# Shaping a minibinder for an RCK C-terminal domain protein

The target is an RCK C-terminal domain-containing protein from unclassified Nitrospinota, or possibly one domain of it: MDSERVTVYTEKFMIIGDVAIIRKGYRKRLSDFLNDKDIQFIPILKAKLSPVDMKRDTTEAEILILNKNEIIMIIPEKGIEI

The starting binder is a 76-residue minibinder: MDPRAREVARDLAEGYDPEDLEVFAEVLLSYPPERLVYVPYVRPPRTEEERREVRRFAREIAELLREAVEEERRRQ

Predicted starting complex, target first:
């Protein structure tokens, strides 16, 4: 399974976890899969959820299945490759 | 079965290889509800009713994923 570590911001949470990369990974980048209108749900593995209004109350999830509609912003941990 | 579970499972089964689907199903069945977060609950469950609902959704999704894996293996 291919995955990429990301930070995801939703309205109430900052989420750090491994996004499972969808099929045809040879050409699928995170941006391609986020922009695919046929993909609605994103599995995020080994996730840490931090409420945006609470500094130190983190929660861990082994799998979070996130609706793309909840995502405000998503940042790869490795950043932009040059 | 909750139609949201079917929607999630269908989406995942169309996107991922059987090996990945087996991993998702195993995680969904192996962990307590507090370690599983999904569409209707962006946060961990806080009440016993919420825990039961998360457990039920996780079970329903996992069973559908395993059925998809079995169907794919039967074709091979």
């Amino acid at each position: 399974m291919d995955s990429e570590r990301v930070t995801v911001y939703t309205e109430k949470f900052m989420i750090i976890g491994d996004v499972a990369i969808i099929r045809k990974g040879y050409r699928k980048r995170l941006s391609d899969f986020l922009n695919d209108k046929d993909i609605q749900f994103i599995p995020i593995l080994k996730a840490k959820l931090s409420p945006v209004d609470m500094k130190r109350d983190t929660t861990e999830a082994e799998i979070l299945i996130l609706n793309k509609n909840e995502i405000i912003m998503i940042i790869p941990e490795k950043g932009i490759e040059i | 079965m909750d139609p949201r579970a079917r929607e999630v499972a269908r989406d995942l089964a169309e996107g991922y290889d059987p090996e990945d689907l087996e991993v998702f199903a195993e995680v969904l069945l192996s962990y307590p509800p507090e370690r599983l977060v999904y569409v209707p609950y962006v946060r961990p469950p806080r009440t016993e009713e919420e825990r039961r609902e998360v457990r039920r959704f996780a079970r329903e999704i996992a069973e559908l994923l395993r059925e998809a894996v079995e169907e794919e293996r039967r074709r091979q």

The site centers on a hydrophobic patch of target strands, including A20, F41, P43, I63 and I65. The binder covers it with its first two helices and the loop between them, while a longer loop pairs with the target backbone from E62 to I65.

All structures and outcomes here are computed predictions, untested by experiment. Each variant is compared with the parent sequence, the best design up to that point, and every swap is in the binder.

## The helices and their neighboring loops

What happens with Y16I+V42N? The pair is predicted to strongly destabilize the complex, and the variant cannot be placed reliably on the target. In the parent sequence, loop residue Y16 lies against target A20, I22 and P43 and hydrogen bonds to the A20 backbone, while binder V42 touches target F13. An isoleucine side chain cannot make that bond, and asparagine is a polar partner for a phenyl ring, so either swap could be responsible.

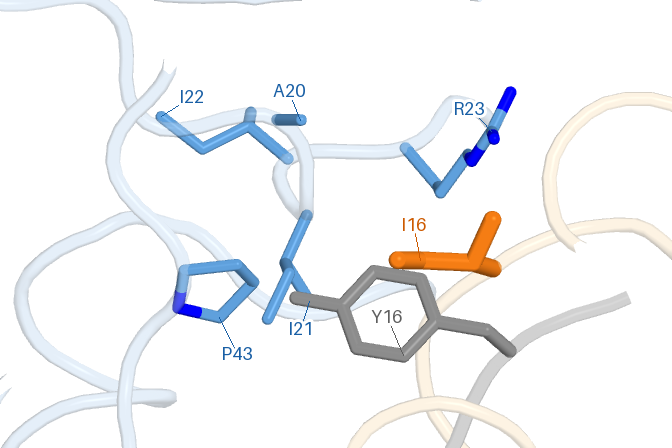
Y16I near target A20, I22 and P43, with the old side chain gray, the new one orange and target residues blue. Here and below, any dashes link polar atoms that lie close in one sampled model; only those that persist from model to model count as bonds in the text.

How does G15Y+V27I fare? It is predicted to stabilize the complex. Glycine 15, at the end of helix 1, only grazes the target. Tyrosine reaches target I22, F33, D36 and I39 and hydrogen bonds to D36. In helix 2, I27 keeps valine's contacts with target E62 and I63. The newly covered surface makes tyrosine the likelier contributor, though the swaps are not tested separately. Both enter the parent sequence.

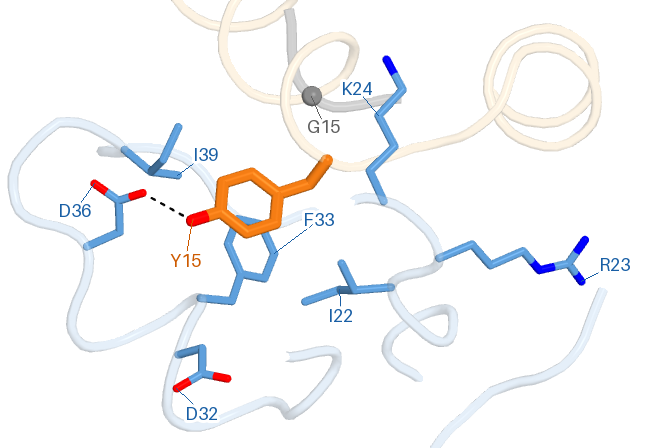
G15Y beside target I22, F33, D36 and I39.

What does Y16I+R35S do to this new parent? The prediction is a heavily destabilized complex with no dependable binding geometry. The swaps remove the Y16 ring and hydroxyl, along with the charge that lets binder R35 form a salt bridge to target E60. Both variants containing Y16I have now lost their footing, which points toward the tyrosine without isolating it.

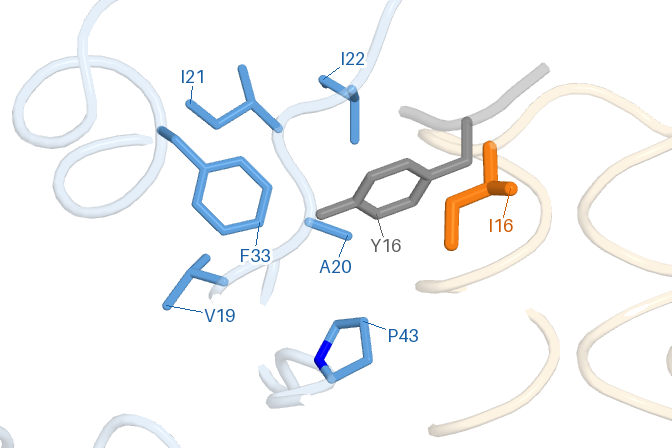
Y16I among target A20, I22, F33 and P43.

What about E14R+D17E+Y38L+Y41N? Together these swaps are predicted to stabilize the complex, and all are carried forward. In helix 1, R14 keeps the contact with target I39 and adds salt bridges to D36 and D38, an acidic stretch that should suit arginine better than glutamate. In the loops, E17 rests on target K24 where aspartate met R23, and L38 settles against target I65, which tyrosine only brushed. Binder position 41 has no lasting contact either way. The gain cannot be assigned to any one swap.

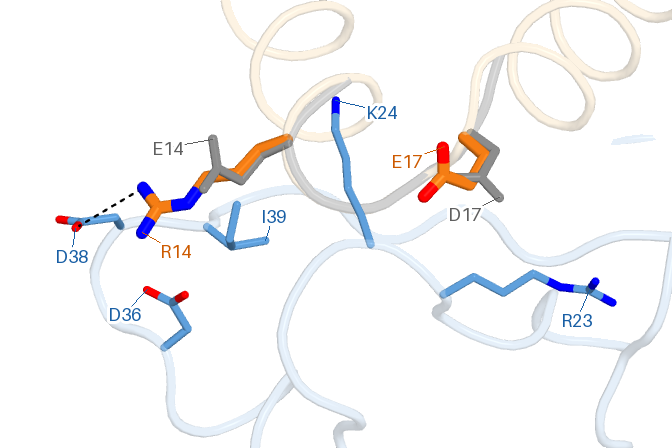
E14R and D17E with target R23, K24, D36, D38 and I39.

Where does D11E+V39P lead? This variant is predicted to stabilize the complex and becomes the parent sequence. In helix 1, E11 retains aspartate's hydrogen bonds to the backbone of target Q40 and F41, and its longer side chain lies along both residues as well as I39. In the long loop, P39 stays against target F41 and I65 but, lacking an amide hydrogen, gives up valine's backbone bond to I65. Proline may compensate by stiffening the loop. Elsewhere, binder E7 gains a hydrogen bond to target Q40, while binder R14 loses its salt bridges.

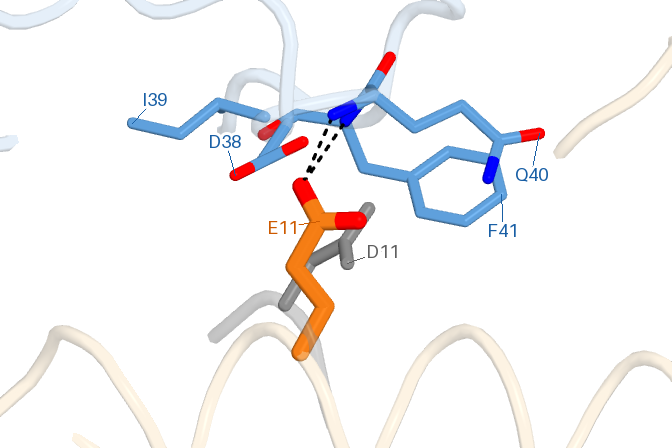
D11E alongside target I39, Q40 and F41.

## The hydrophobic patch and its rim

Does V23E+R46E change anything? Predicted stability stays about the same, so the parent sequence is kept. In helix 2, E23 touches target M1 as valine did, perhaps through the nonpolar part of its side chain. The loop swap R46E removes a positive charge from the vicinity of target R56, but forms no lasting contact and brings no evident benefit.

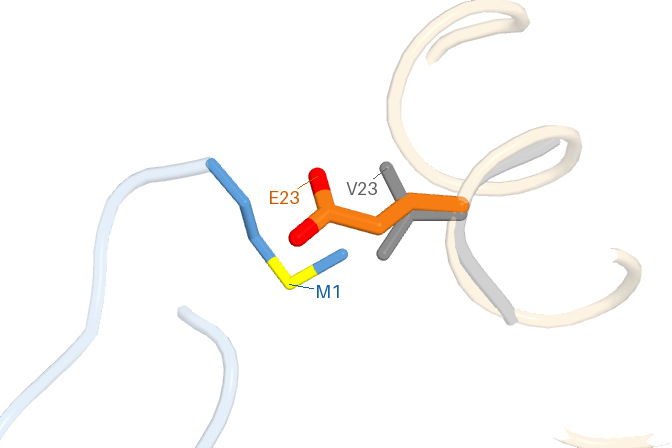
V23E next to target M1.

How does the complex respond to V8W+E34K+V42A+E72M? It is predicted to be strongly destabilized. In helix 1, W8 still meets target F41 and I65, but neighboring binder E7 loses its hydrogen bond to target Q40. Loop residue A42 largely withdraws from target F13 and E70, while binder K34 and M72 only skim the surface. Tryptophan may be too bulky for valine's place, though the contacts do not single out a cause.

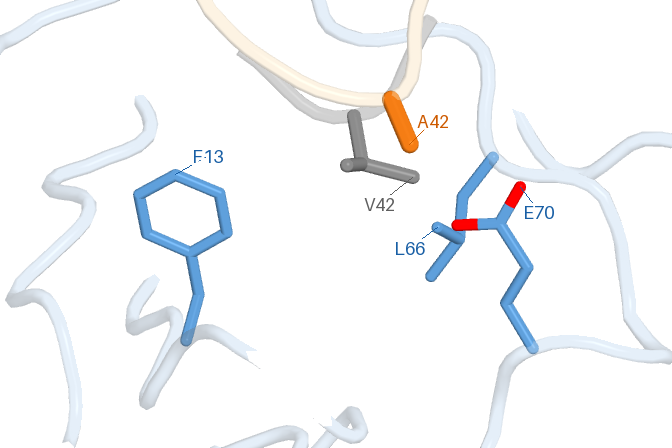
V42A near target F13, L66 and E70.

What comes of E11H+Y15F+F24R+Y31E? These swaps are predicted to destabilize the complex severely. In helix 2, F24 spans target M1, A20, P43 and I63, whereas arginine keeps only I63 and brings a charge to a nonpolar surface. Loop residue E31 puts an acid beside target E62, and binder H11 loses the bond to the target Q40 backbone. Binder F15 still reaches target I39. Lost packing and poorly matched charges plausibly add up.

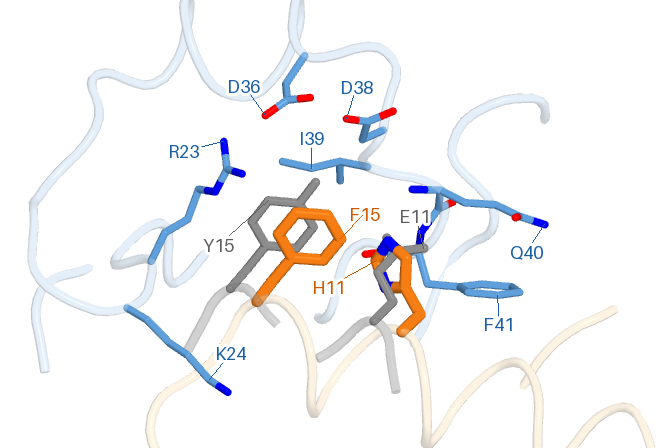
E11H and Y15F with target R23, D38, I39, Q40 and F41.

And Y15F+V54T? The modelled complex is about as stable as before, and neither swap is kept. In the parent sequence, Y15 now leans on target I39 without its earlier hydrogen bond. Phenylalanine holds that contact and also reaches target I22 and D38, suggesting that the hydroxyl is dispensable. Binder position 54, in helix 3, makes no persistent contact in either form.

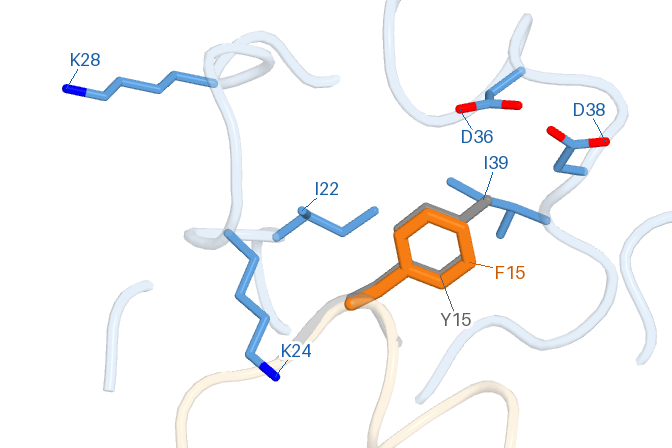
Y15F beside target I22, D38 and I39.

What is the effect of V8I+R46E? It leaves predicted stability essentially unchanged, and the parent sequence stands. Binder I8 sits on target F41 and I65 just as valine does, so there appears to be room for a slightly larger branched side chain. Removing the like-charge pairing of binder R46 and target R56 again shows no advantage.

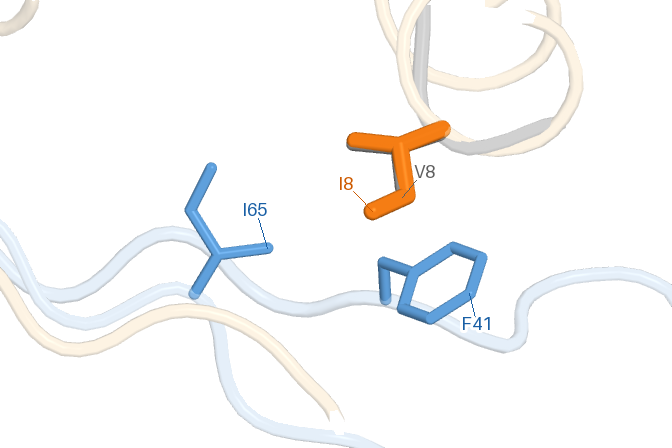
V8I against target F41 and I65.

How about R14E+Y31Q+V42G+R46E? The set is predicted to be roughly neutral and is not adopted. Binder position 14 only grazes target K24 with either charge, and binder Q31 preserves tyrosine's contact with target E62. In the long loop, G42 gives up most of the contact with target F13 and E70, while E46 forms a salt bridge to target R56. These rim positions may be forgiving, or gains and losses may cancel.

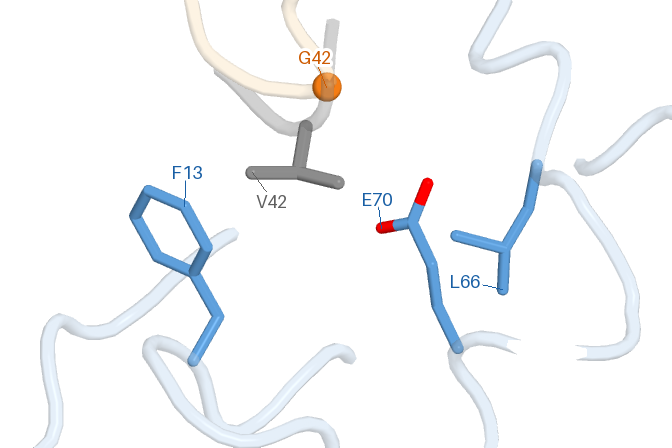
V42G near target F13, L66 and E70.

## Helix 1 and the strand-pairing loop

What follows from L12E+Y16F+V23I+L38G? A large destabilization is predicted, with no trustworthy placement of the binder. L12E puts a charge where helix 1 met target P43, and Y16F deletes the hydroxyl that bonds to the target A20 backbone. L38G removes the loop side chain resting on target I65, while V23I is a conservative change beside target M1. The result fits a role for Y16, but the lost leucines could matter as much.

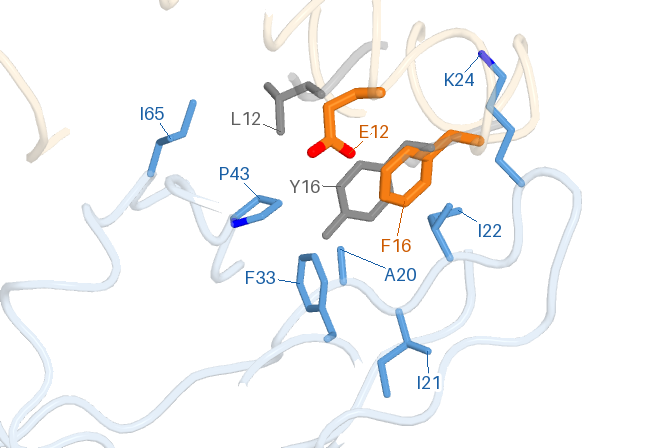
Y16F and L12E, laid onto the parent's pose, near target A20, I22 and P43.

How does E11I+E17Y+L38K+E72H turn out? It is predicted to destabilize the complex sharply, leaving the binder's position uncertain. Isoleucine cannot reproduce the hydrogen bonds from binder E11 to the target backbone. E17Y removes an acid beside target R23 and K24, and L38K places a charge by target I65. Any of these could hurt, whereas E72, in helix 3, has no regular target contact to lose.

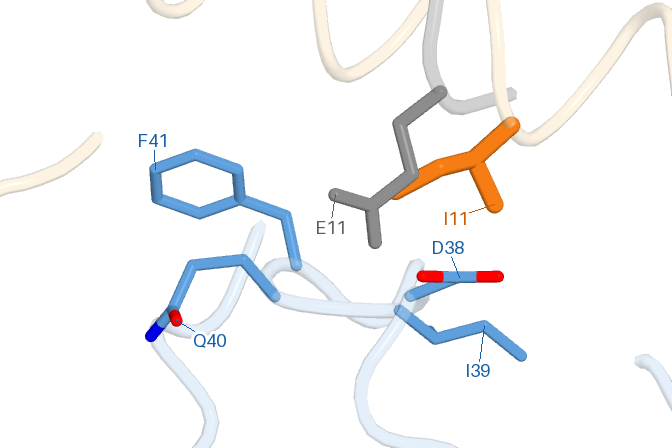
E11I with target I39, Q40 and F41.

What does L12V+P39F do? The pair is predicted to destabilize the complex. In helix 1, the shorter V12 no longer reaches target P43. Binder F39 restores the backbone bond to target I65 and touches F41 and N67, but farther along the loop V42 loses target F13 and P44 loses target T59. The recovered bond apparently does not make up for the lost packing.

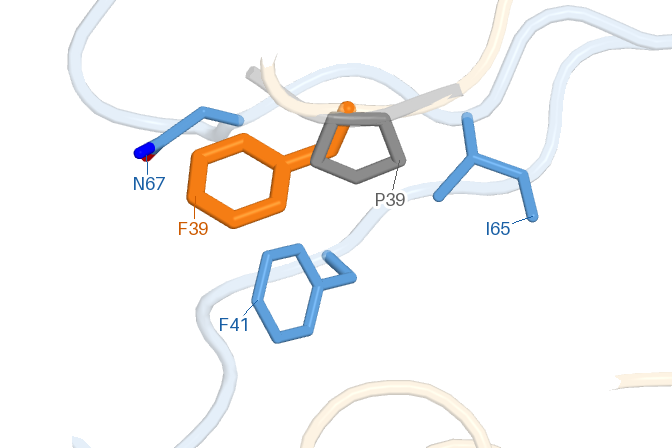
P39F beside target F41, I65 and N67.

Where does E11D+R14E+Y15G+V42P leave the complex? It is destabilized in the prediction. Binder D11 keeps glutamate's contacts, though the bond from binder E7 to target Q40 disappears, and binder E14 remains peripheral. G15 gives up the ring's contact with target I39, and P42 scarcely reaches target F13 and E70. Since R14E and a glycine at 42 were tolerated earlier, the missing ring is a reasonable suspect, as are the shorter acid and proline's constraint on the loop.

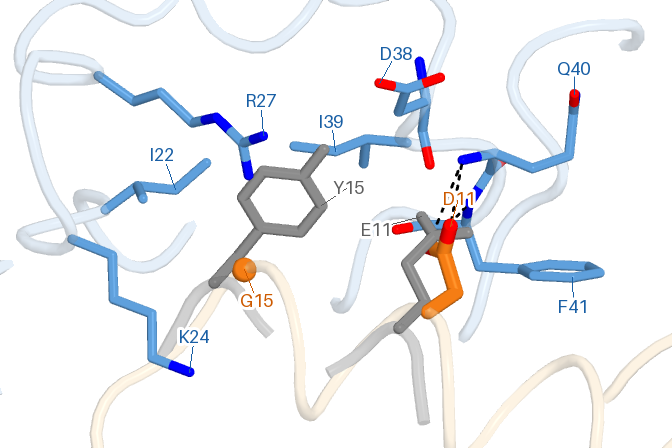
E11D and Y15G near target I22, K24, I39, Q40 and F41.

What happens with E11L+Y31N? This variant is predicted to destabilize the complex. Binder L11 touches only target F41 and loses the hydrogen bonds to the Q40 and F41 backbone, while binder E7 also lets go of those residues. Loop residue N31 still meets target E62. The losses cluster in helix 1, suggesting that this stretch of target backbone prefers a hydrogen bond acceptor to a hydrophobic neighbor.

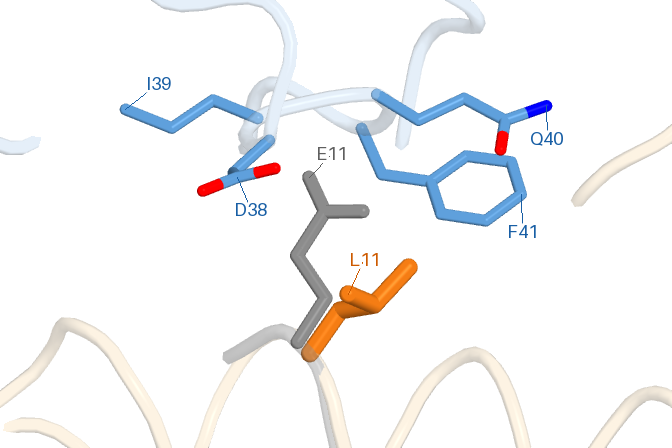
E11L alongside target I39, Q40 and F41.

How does E17D+Y31L+P39L+R43F fare? These loop swaps are predicted to destabilize the complex greatly. The shorter D17 slips back from target R23 and K24, L39 keeps target F41 but loses I65, and F43 only brushes target F13, where arginine made firmer contact. Binder L31 stays on target E62, yet binder F24 loses target I63. The interface seems to loosen in several places, with no single swap clearly to blame.

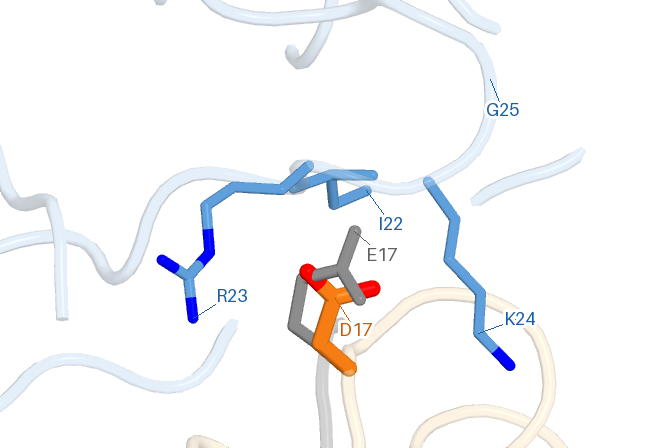
D17's shorter side chain in the E17D swap, beside target R23 and K24.

## What this target wants

The best design carries D11E+E14R+G15Y+D17E+V27I+Y38L+V39P+Y41N. It is predicted to form a far more stable complex than the starting binder, and its interface is modelled with confidence.

Its sequence is: MDPRAREVARELARYYEPEDLEVFAEILLSYPPERLVLPPNVRPPRTEEERREVRRFAREIAELLREAVEEERRRQ

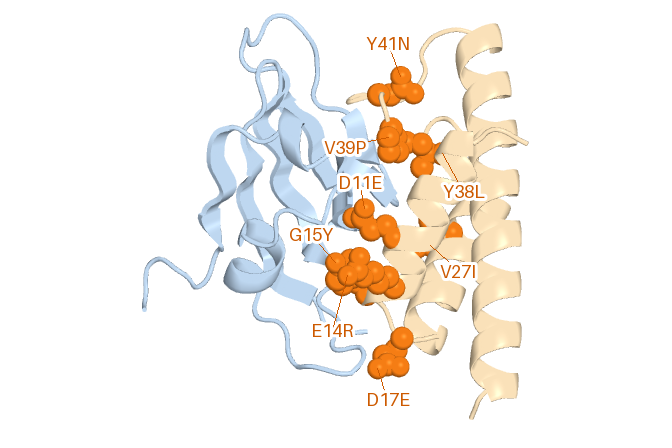
The whole final complex, with the target pale blue, the binder pale orange and side chains that differ from the start as orange spheres.

The predictions favor nonpolar cover for the target's strands: valine or isoleucine at binder position 8 for target F41 and I65, leucine at 12 for target P43, and F24 and I27 around target I63. Beside these, binder R35 and V37 pair with the target backbone, followed by L38 and P39 against target I65.

They also favor side chains that hydrogen bond to the target backbone. Binder position 16 suits tyrosine, which reaches target A20, and position 11 suits an acid, glutamate in the best design, facing target Q40 and F41. An aromatic ring at binder 15 covers target I39, with or without a hydroxyl, and glutamate at 17 lies along target R23 and K24.

Binder positions 14, 23, 31, 42 and 46 accept some changes with little predicted effect. The disfavored variants replace Y16, put hydrophobic residues at 11, bring charge to 12, 24 or 38, shorten L12, or place bulkier side chains at 8 or 39. Because those swaps all come in combinations, each warning is an inference, but together they suggest preserving the hydrophobic center and its bordering hydrogen bonds while exploring the rim.